# Fitting a helical minibinder to the loops of an L,D-transpeptidase domain

A surface built from loops poses an awkward chemical problem. Its aromatic rings, prolines and aliphatic side chains lie among exposed backbone groups, so a partner has to cover the greasy parts without stranding the polar ones away from water. The site here, on a bacterial L,D-TPase catalytic domain-containing protein, was of that kind, and its partner was a 65-residue minibinder. All structures and outcomes below were computed, and none was measured.

Target sequence: MPARAQAVAAEVGDSGAEVARVRVEKAARRVILLDAEGRPLRVFTDIQLGPAPTGPKHFEGDGRTPEGHYTIDHGNPASAYHLSLHISYPDAADRAYAAAAGRAPGGQIFLHGQPNGFGPLRAPGDWTEGCIALKNSEIEEIWQRVGDGTPIDIVP

Starting binder: HLTPEEKQVLRSVVREMRSKGPAGKRHMAKFIAPFVKNDEEFYQDLLRLADPSFARNLREARAAL

Predicted structure:
């Protein structure tokens, strides 16, 4: 094999690996892209959450990030935070939990980038209201590799 | 601690605020204020670039930290 052809094949092989699911590890501050066998294809670190980063989201306005098994079901390329991928919180159990307390479960939970204009810069700290923020380059990679319908697991 | 390149990004963001509405300016001031919490020289540099309404928003956001 010519050296040129071998180098191209190796790059395509890495970039062509299919993402079968996403895992968010809240305490470890990681988003992980996984293949069908559960092997990590890509790890993003130092993700940012909201003002209440521990414990599952239960109610609108609680500043928490959901924990559970969800789906990335659509994207917004015109986001105020560069790119946004919607996470299917609340599910039926989340809705039932909030209803039992006489409260709304909330919604509008996304993986997204940084405030528009920030380019490579990150806003400091946990600045979301329960969404999951990444660098702009990182949400761009996820946008290109993760299609609608991809499972996402969010764990403590 | 910001690099010179990161400071230029923030200067560019501040310059763009002249074209934004009041809510957008208030929102962005909250994101910028932490970067200048403990850097008085850079804070004054950003205030000099800001239009008057954004400068007020940035002062208020920084004071609230």
């Amino acid at each position: 094999m010519p050296a040129r052809a071998q180098a191209v094949a190796a790059e395509v092989g890495d970039s062509g690996a299919e993402v079968a699911r996403v895992r968010v590890e809240k305490a470890a501050r990681r988003v992980i892209l996984l293949d069908a066998e559960g092997r990590p294809l890509r790890v993003f670190t130092d993700i940012q959450l909201g003002p209440a980063p521990t414990g599952p989201k239960h109610f609108e306005g609680d500043g928490r990030t959901p924990e559970g098994h969800y789906t990335i079901d659509h994207g917004n390329p015109a986001s105020a935070y560069h790119l946004s991928l919607h996470i299917s919180y609340p599910d039926a159990a989340d809705r039932a939990y909030a209803a039992a307390a006489g409260r709304a479960p909330g919604g509008q939970i996304f993986l997204h980038g940084q405030p528009n204009g920030f380019g490579p810069l990150r806003a400091p700290g946990d600045w979301t209201e329960g969404c999951i923020a990444l660098k702009n380059s990182e949400i761009e990679e996820i946008w290109q590799r993760v299609g609608d319908g991809t499972p996402i697991d969010i764990v403590p | 601690h910001l690099t010179p390149e990161e400071k230029q990004v923030l200067r560019s963001v501040v310059r763009e605020m002249r074209s934004k509405g009041p809510a957008g300016k208030r929102h962005m001031a909250k994101f910028i204020a932490p970067f200048v919490k403990n850097d008085e020289e850079f804070y004054q540099d950003l205030l000099r670039l800001a239009d008057p309404s954004f400068a007020r928003n940035l002062r208020e956001a920084r004071a609230a930290l």

In the starting model, the binder's first helix laid Glu6, Val9, Leu10 and Val13 along target Gly117, Phe118 and Leu121. From the second helix, Met28, Phe31, Pro34 and Phe35 together covered target Pro115, Phe118, Leu121, Pro124 and Trp127, while His27 hydrogen-bonded to target Tyr81. Every residue numbered 80 or above belongs to the target. Each mutant was built on, and compared with, the best design up to that point, called the reference.

## 1. p.Phe31Ile

After p.Phe31Ile, the binder was predicted to hold the target more tightly than the starting design did. Ile31, on the second helix, kept the contacts with target Phe118 and Trp127 and traded Pro115 for Ala123. Nearby, binder His27 came to rest against Trp127, while Phe35 lost Phe118. A compact, branched side chain may simply have fitted better between these rings. This mutant became the reference.

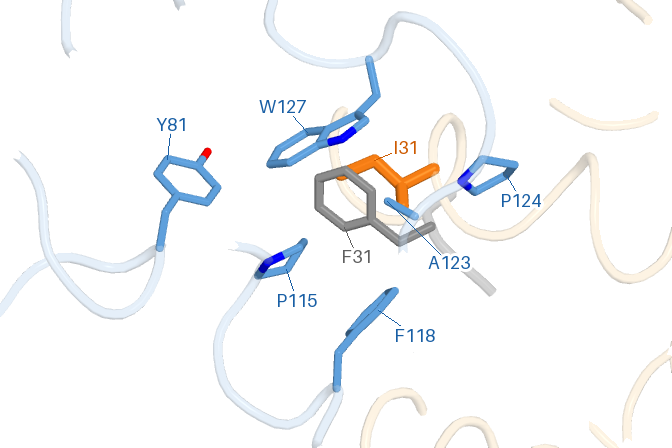
The p.Phe31Ile swap, with the old side chain in gray, the new one in orange and target residues, including Phe118, Ala123 and Trp127, in blue. Dashes in these pictures mark polar contacts in a single prediction; the discussion ignores those that don't recur across predictions.

## 2. p.His27Met/p.Phe35Leu

For the p.His27Met/p.Phe35Leu mutant, computed binding strength shrank sharply. His27 had hydrogen-bonded to target Tyr81 and the Trp127 backbone, whereas methionine, lacking the ring nitrogens, only lay against Glu129. Further along the second helix, Leu35 kept target Pro124 but lost Leu121. Polar and nonpolar contacts went together, so this pair could not apportion the blame.

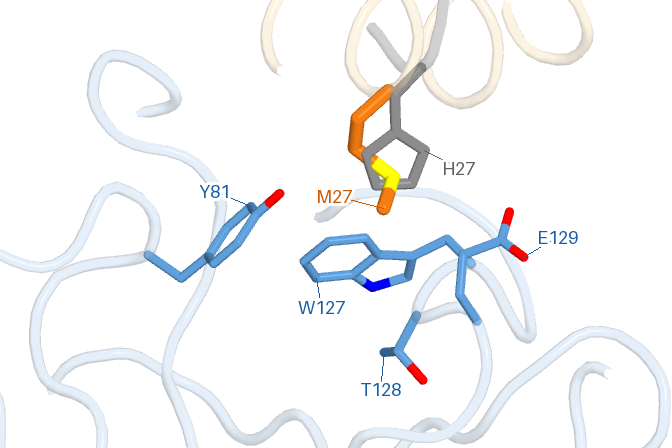
The p.His27Met swap beside target Tyr81, Trp127 and Glu129.

## 3. p.Glu6Met/p.Phe35Tyr

The p.Glu6Met/p.Phe35Tyr pair yielded a binder expected to grip far less firmly than the reference. Glu6 and Phe35 had approached target Leu121 from different helices, with Phe35 also covering Pro124. The mutant could not be placed reliably, so the contacts did not show whether the lost charge or the added hydroxyl was responsible.

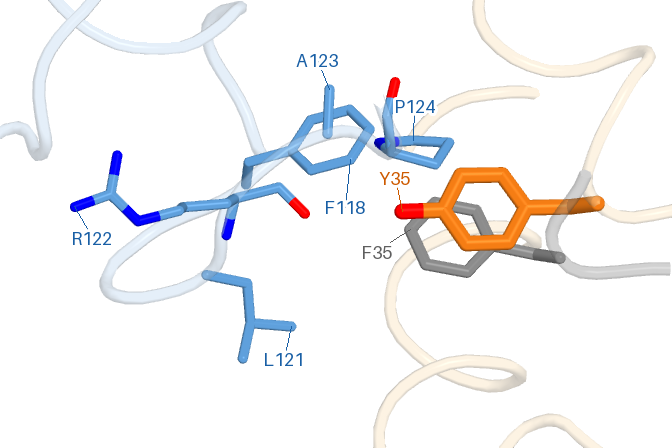
The p.Phe35Tyr swap with target Phe118, Leu121 and Pro124.

## 4. p.Ile31Tyr

The predicted effect of p.Ile31Tyr on binding was roughly neutral. Tyrosine kept target Trp127, exchanged Phe118 and Ala123 for Tyr81 and Pro115, and hydrogen-bonded to Tyr81. Binder His27 lost its own bond to Tyr81 and its packing against Trp127, but Leu10 and Phe35 both reached Phe118, and Phe35 added Ala123. The gains and losses plausibly cancelled, and the reference kept Ile31.

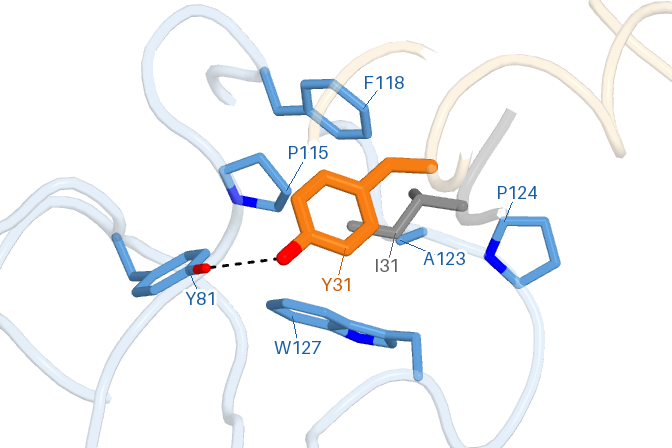
The p.Ile31Tyr swap among target Tyr81, Pro115, Phe118 and Trp127.

## 5. p.Phe35Leu

With p.Phe35Leu alone, the modelled hold on the target was much looser. Phenylalanine had spanned target Leu121 and Pro124, and leucine reached only the proline. Both side chains are hydrophobic, so the ring's reach and flat face probably made the difference. This swap could have sufficed to spoil mutant 2, though that did not clear Met27.

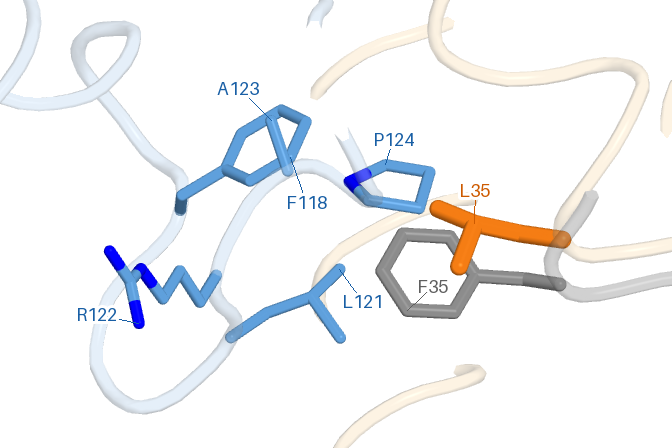
The p.Phe35Leu swap near target Leu121 and Pro124.

## 6. p.Glu6Met/p.Ile31Trp

Predicted binding fell steeply for p.Glu6Met/p.Ile31Trp. In the reference, Glu6 lay against target Leu121, and Ile31 sat among Phe118, Ala123 and Trp127. An indole might have been too bulky there, but with a second swap present and no trustworthy arrangement of the complex, that remained a guess.

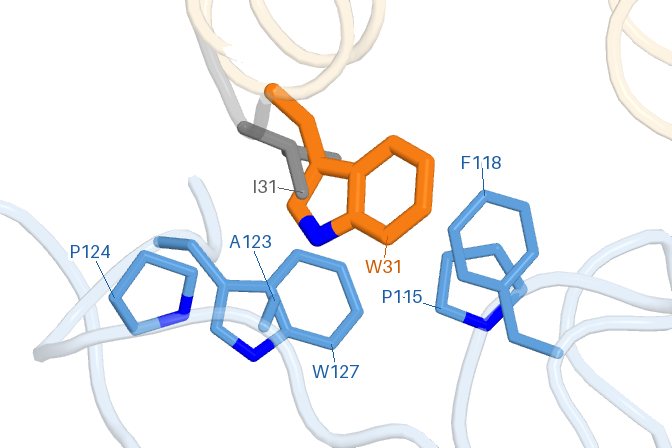
The p.Ile31Trp swap with target Phe118, Ala123 and Trp127.

## 7. p.Val13Tyr/p.Phe35Leu

Combining p.Val13Tyr/p.Phe35Leu gave a far weaker computed grip. Val13, on the first helix, had rested on target Phe118, and Phe35 had bridged Leu121 and Pro124. The positions of their replacements were uncertain. Since Leu35 had been costly by itself, the result said little about tyrosine at position 13.

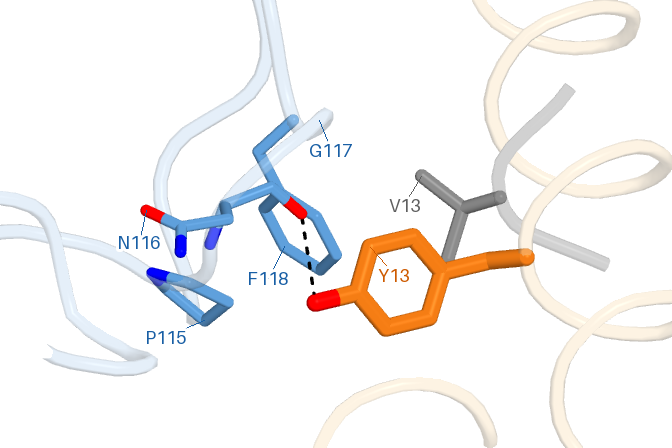
The p.Val13Tyr swap beside the target loop from Pro115 to Phe118.

## 8. p.Glu6Phe/p.Ile31Thr

The modelled effect of p.Glu6Phe/p.Ile31Thr was strongly unfavorable. Threonine kept isoleucine's branching but brought a hydroxyl to a position that had faced target Phe118, Ala123 and Trp127, while phenylalanine replaced the acid beside Leu121. Either could have hurt, and no dependable binding geometry emerged to distinguish them.

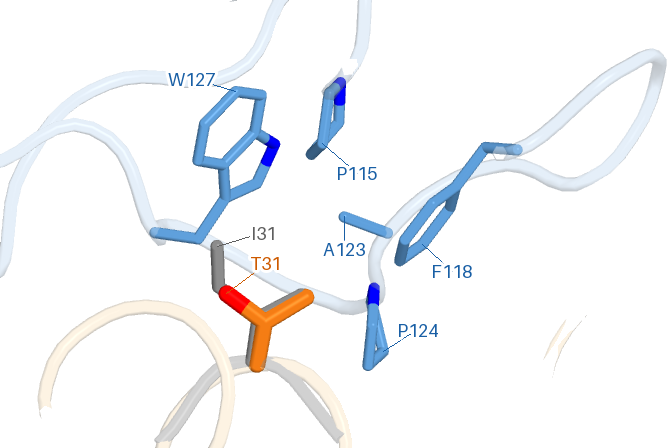
The p.Ile31Thr swap, laid onto the earlier design's pose, with target Phe118, Ala123 and Trp127.

## 9. p.Glu6Leu

After p.Glu6Leu, the binder was expected to hold on far more loosely than the reference. Glu6 had touched only target Leu121, seemingly a natural partner for leucine, yet the mutant found no well-defined placement. That contact did not explain the loss. The carboxylate may have helped the binder itself, since acidic residues often stabilize the amino end of a helix, which would also fit the mutants carrying Met6 or Phe6.

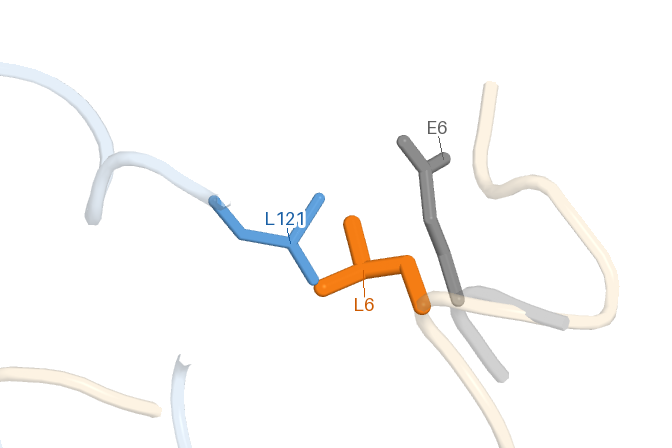
The p.Glu6Leu swap next to target Leu121.

## 10. p.Gly24Met

For p.Gly24Met, the predicted strength of binding grew. Gly24, in the second helix, had made no consistent contact, and methionine only grazed target Ala80 and Tyr81. Binder His27 meanwhile lost its hydrogen bond to Tyr81. So light a touch hardly accounted for the gain, and replacing a flexible glycine may also have steadied the helix. The new reference carried Met24 and Ile31.

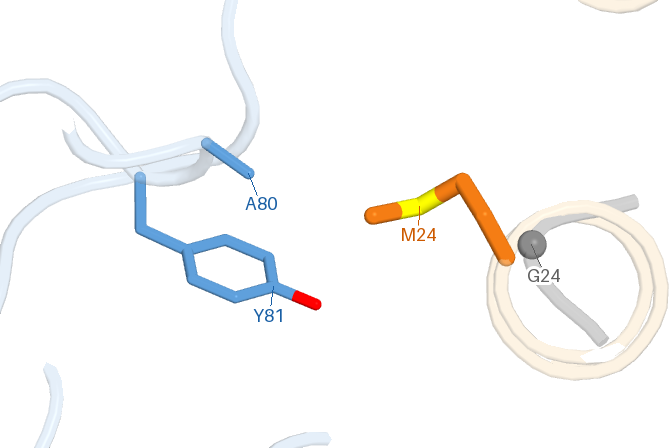
The p.Gly24Met swap near target Ala80 and Tyr81.

## 11. p.Met28Leu/p.Phe35Leu

The p.Met28Leu/p.Phe35Leu swaps produced a binder modelled as gripping much less firmly than the new reference. Met28 had stretched from the second helix across target Pro115 and Phe118, and Phe35 across Leu121 and Pro124. Neither leucine could be located with confidence, and the known cost of Leu35 left the effect of Leu28 unresolved.

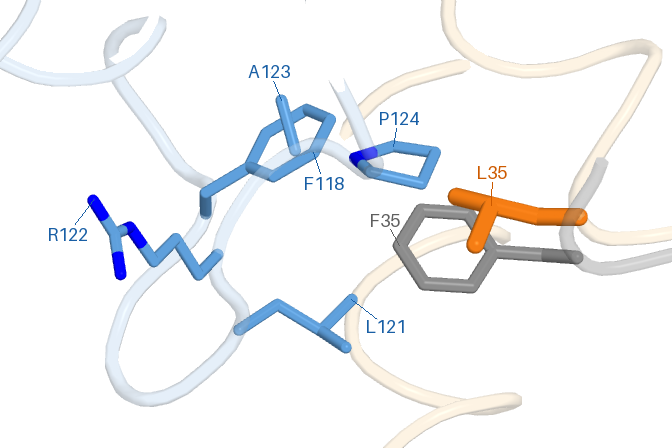
The p.Phe35Leu half of the pair, with target Phe118, Leu121 and Pro124.

## 12. p.Phe35Leu

Repeated alone on the Met24 reference, p.Phe35Leu had a strongly unfavorable computed effect. Leucine again kept target Pro124 and let go of Leu121. Binder Val9 picked up Pro120 and His27 regained its bond to Tyr81, but these apparently could not replace an aromatic bridge across the loop.

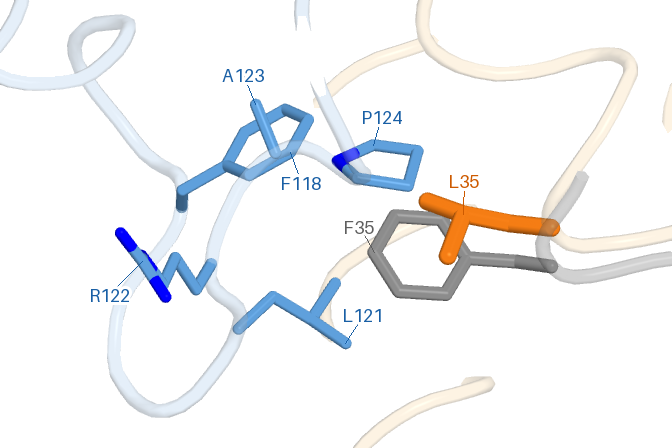
The p.Phe35Leu swap along the target stretch from Leu121 to Pro124.

## 13. p.Ile31Leu

After p.Ile31Leu, the predicted hold was far looser. Leucine stayed on target Trp127 but left Phe118 and Ala123 for Pro115. Binder His27 bonded to Tyr81 and no longer nestled against Trp127 and Glu129. Because the two side chains are isomers, this pointed to shape: moving the branch outward by one carbon seemed to disturb both the local fit and the histidine a helical turn away.

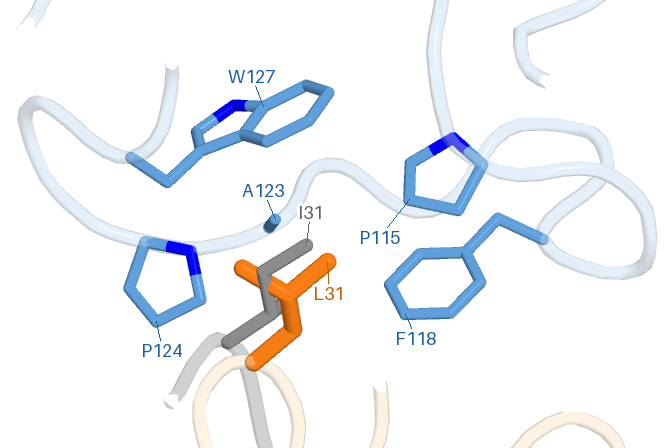
The p.Ile31Leu swap among target Pro115, Phe118, Ala123 and Trp127.

## 14. p.Val13Arg

For p.Val13Arg, computed binding strength dropped heavily. Arginine preserved valine's contacts with target Gly117 and Phe118 and added a hydrogen bond to the Gly117 backbone, while binder His27 recovered its bond to Tyr81. The contacts alone therefore gave no reason for the drop. Partly stripping water from a charged group beside Phe118 may have cost more than the new bonds returned.

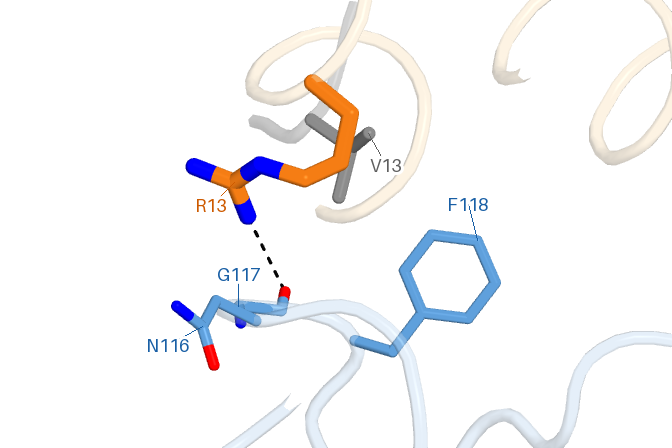
The p.Val13Arg swap with target Asn116, Gly117 and Phe118.

## 15. p.Ile31Tyr

On the Met24 reference, p.Ile31Tyr yielded a binder predicted to grip far less firmly. As before, tyrosine bonded to target Tyr81, touched Pro115 and Trp127, and gave up Phe118 and Ala123. Binder Phe35 gained Phe118, but His27 lost its packing against Trp127 and Glu129. The swap had been about neutral alongside Gly24, where Leu10 also gained Phe118 and Phe35 gained Ala123. Those compensations did not recur, which may partly explain the difference.

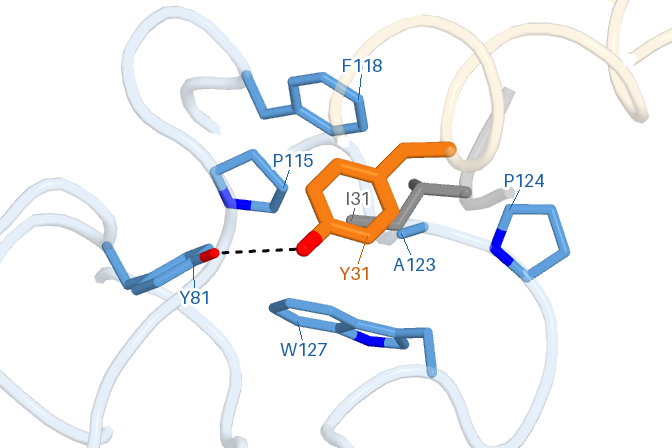
The p.Ile31Tyr swap beside target Tyr81, Pro115, Ala123 and Trp127.

## 16. p.His27Phe

The expected effect of p.His27Phe on binding was unfavorable, though not drastically so. Phenylalanine still lay against target Tyr81 and Trp127 but lost the contact and hydrogen bond that histidine had made with Glu129. A ring seemed to do part of the job at this position, with the rest requiring a polar nitrogen.

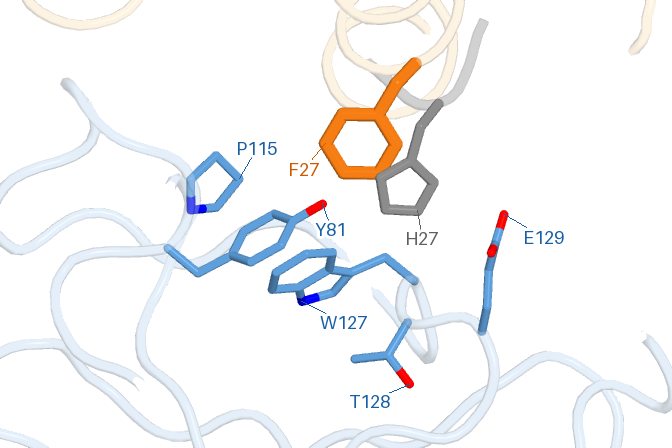
The p.His27Phe swap with target Tyr81, Trp127 and Glu129.

## 17. p.Met24Ile/p.His27Ala

With p.Met24Ile/p.His27Ala, the modelled binder held on much more loosely. Ile24 lost methionine's faint contact with target Ala80 and Tyr81. Ala27 merely brushed Tyr81 and no longer reached Trp127 or Glu129, although binder Ile31 gained Pro115. Losing both the ring and its hydrogen bond was a plausible cause, but Ile24 was never tested separately.

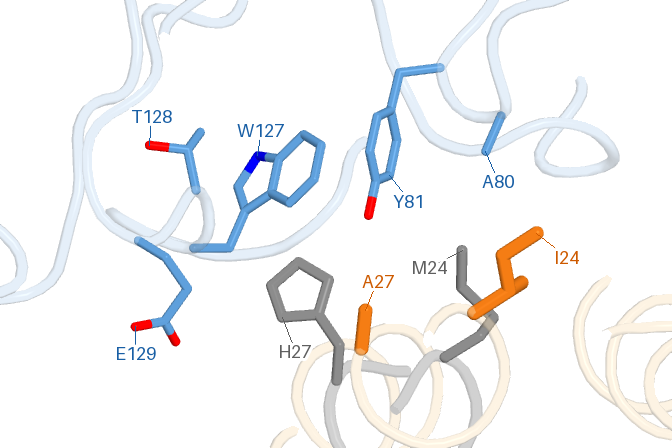
The p.Met24Ile/p.His27Ala swaps near target Ala80, Tyr81, Trp127 and Glu129.

## 18. p.Val9Ile/p.Met24Tyr

For p.Val9Ile/p.Met24Tyr, predicted binding strengthened. On the first helix, Ile9 kept target Phe118 and Leu121 and, being one carbon larger, also reached Pro120. Tyr24 only skimmed Ala80 and Tyr81, much as methionine had, while binder Leu10 and Phe35 both closed onto Phe118. The contacts suggested a snugger hydrophobic cluster, although neither swap could be credited alone. Both were kept.

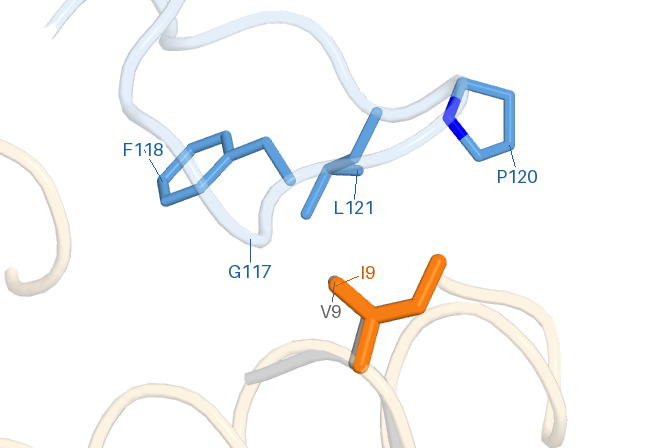
The p.Val9Ile swap with target Phe118, Pro120 and Leu121.

## The resulting design and what the site asked for

Mutant 18 was the best design overall. It differed from the start by p.Val9Ile/p.Gly24Tyr/p.Phe31Ile, had a confidently modelled interface and was predicted to bind far better than the starting binder.

Final binder: HLTPEEKQILRSVVREMRSKGPAYKRHMAKIIAPFVKNDEEFYQDLLRLADPSFARNLREARAAL

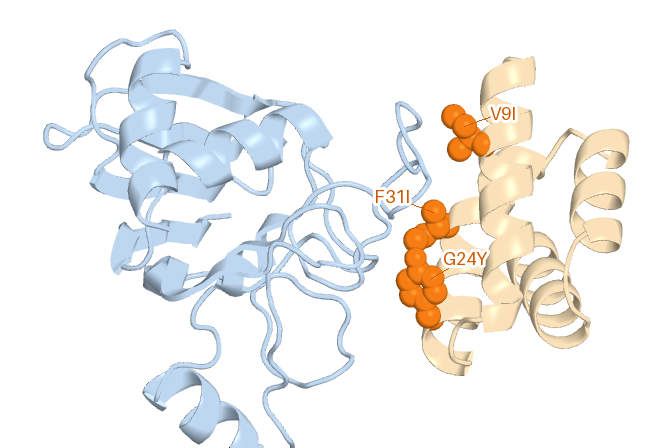
The whole final complex, with the target in pale blue, the binder in pale orange and the side chains from p.Val9Ile/p.Gly24Tyr/p.Phe31Ile as orange spheres.

The predictions favored a closely fitted hydrophobic cover over the target loop from Pro115 to Trp127, centred on Phe118 and Leu121. Binder Ile9, Leu10 and Val13 supplied one side of it, and Met28, Ile31, Pro34 and Phe35 the other, although Leu10 and Pro34 were never varied, and positions 9 and 28 changed only in pairs. Position 31 did best with isoleucine, which touched target Phe118, Ala123 and Trp127 together, and position 35 with phenylalanine, which spanned Leu121 and Pro124.

Around that cover, the models preferred histidine at binder position 27, offering both a ring and hydrogen bonds near target Trp127 and Glu129. They also preferred glutamate at position 6, for reasons the contacts left open, and the leading designs had methionine or tyrosine in place of glycine at 24. They argued against leucine at 6, 31 or 35, arginine at 13, phenylalanine at 27, and tyrosine at 31 once Met24 was present. Neither extra hydrophobicity nor an extra hydrogen bond reliably improved predicted binding, and the shape of each side chain appeared to matter as much as its chemical class.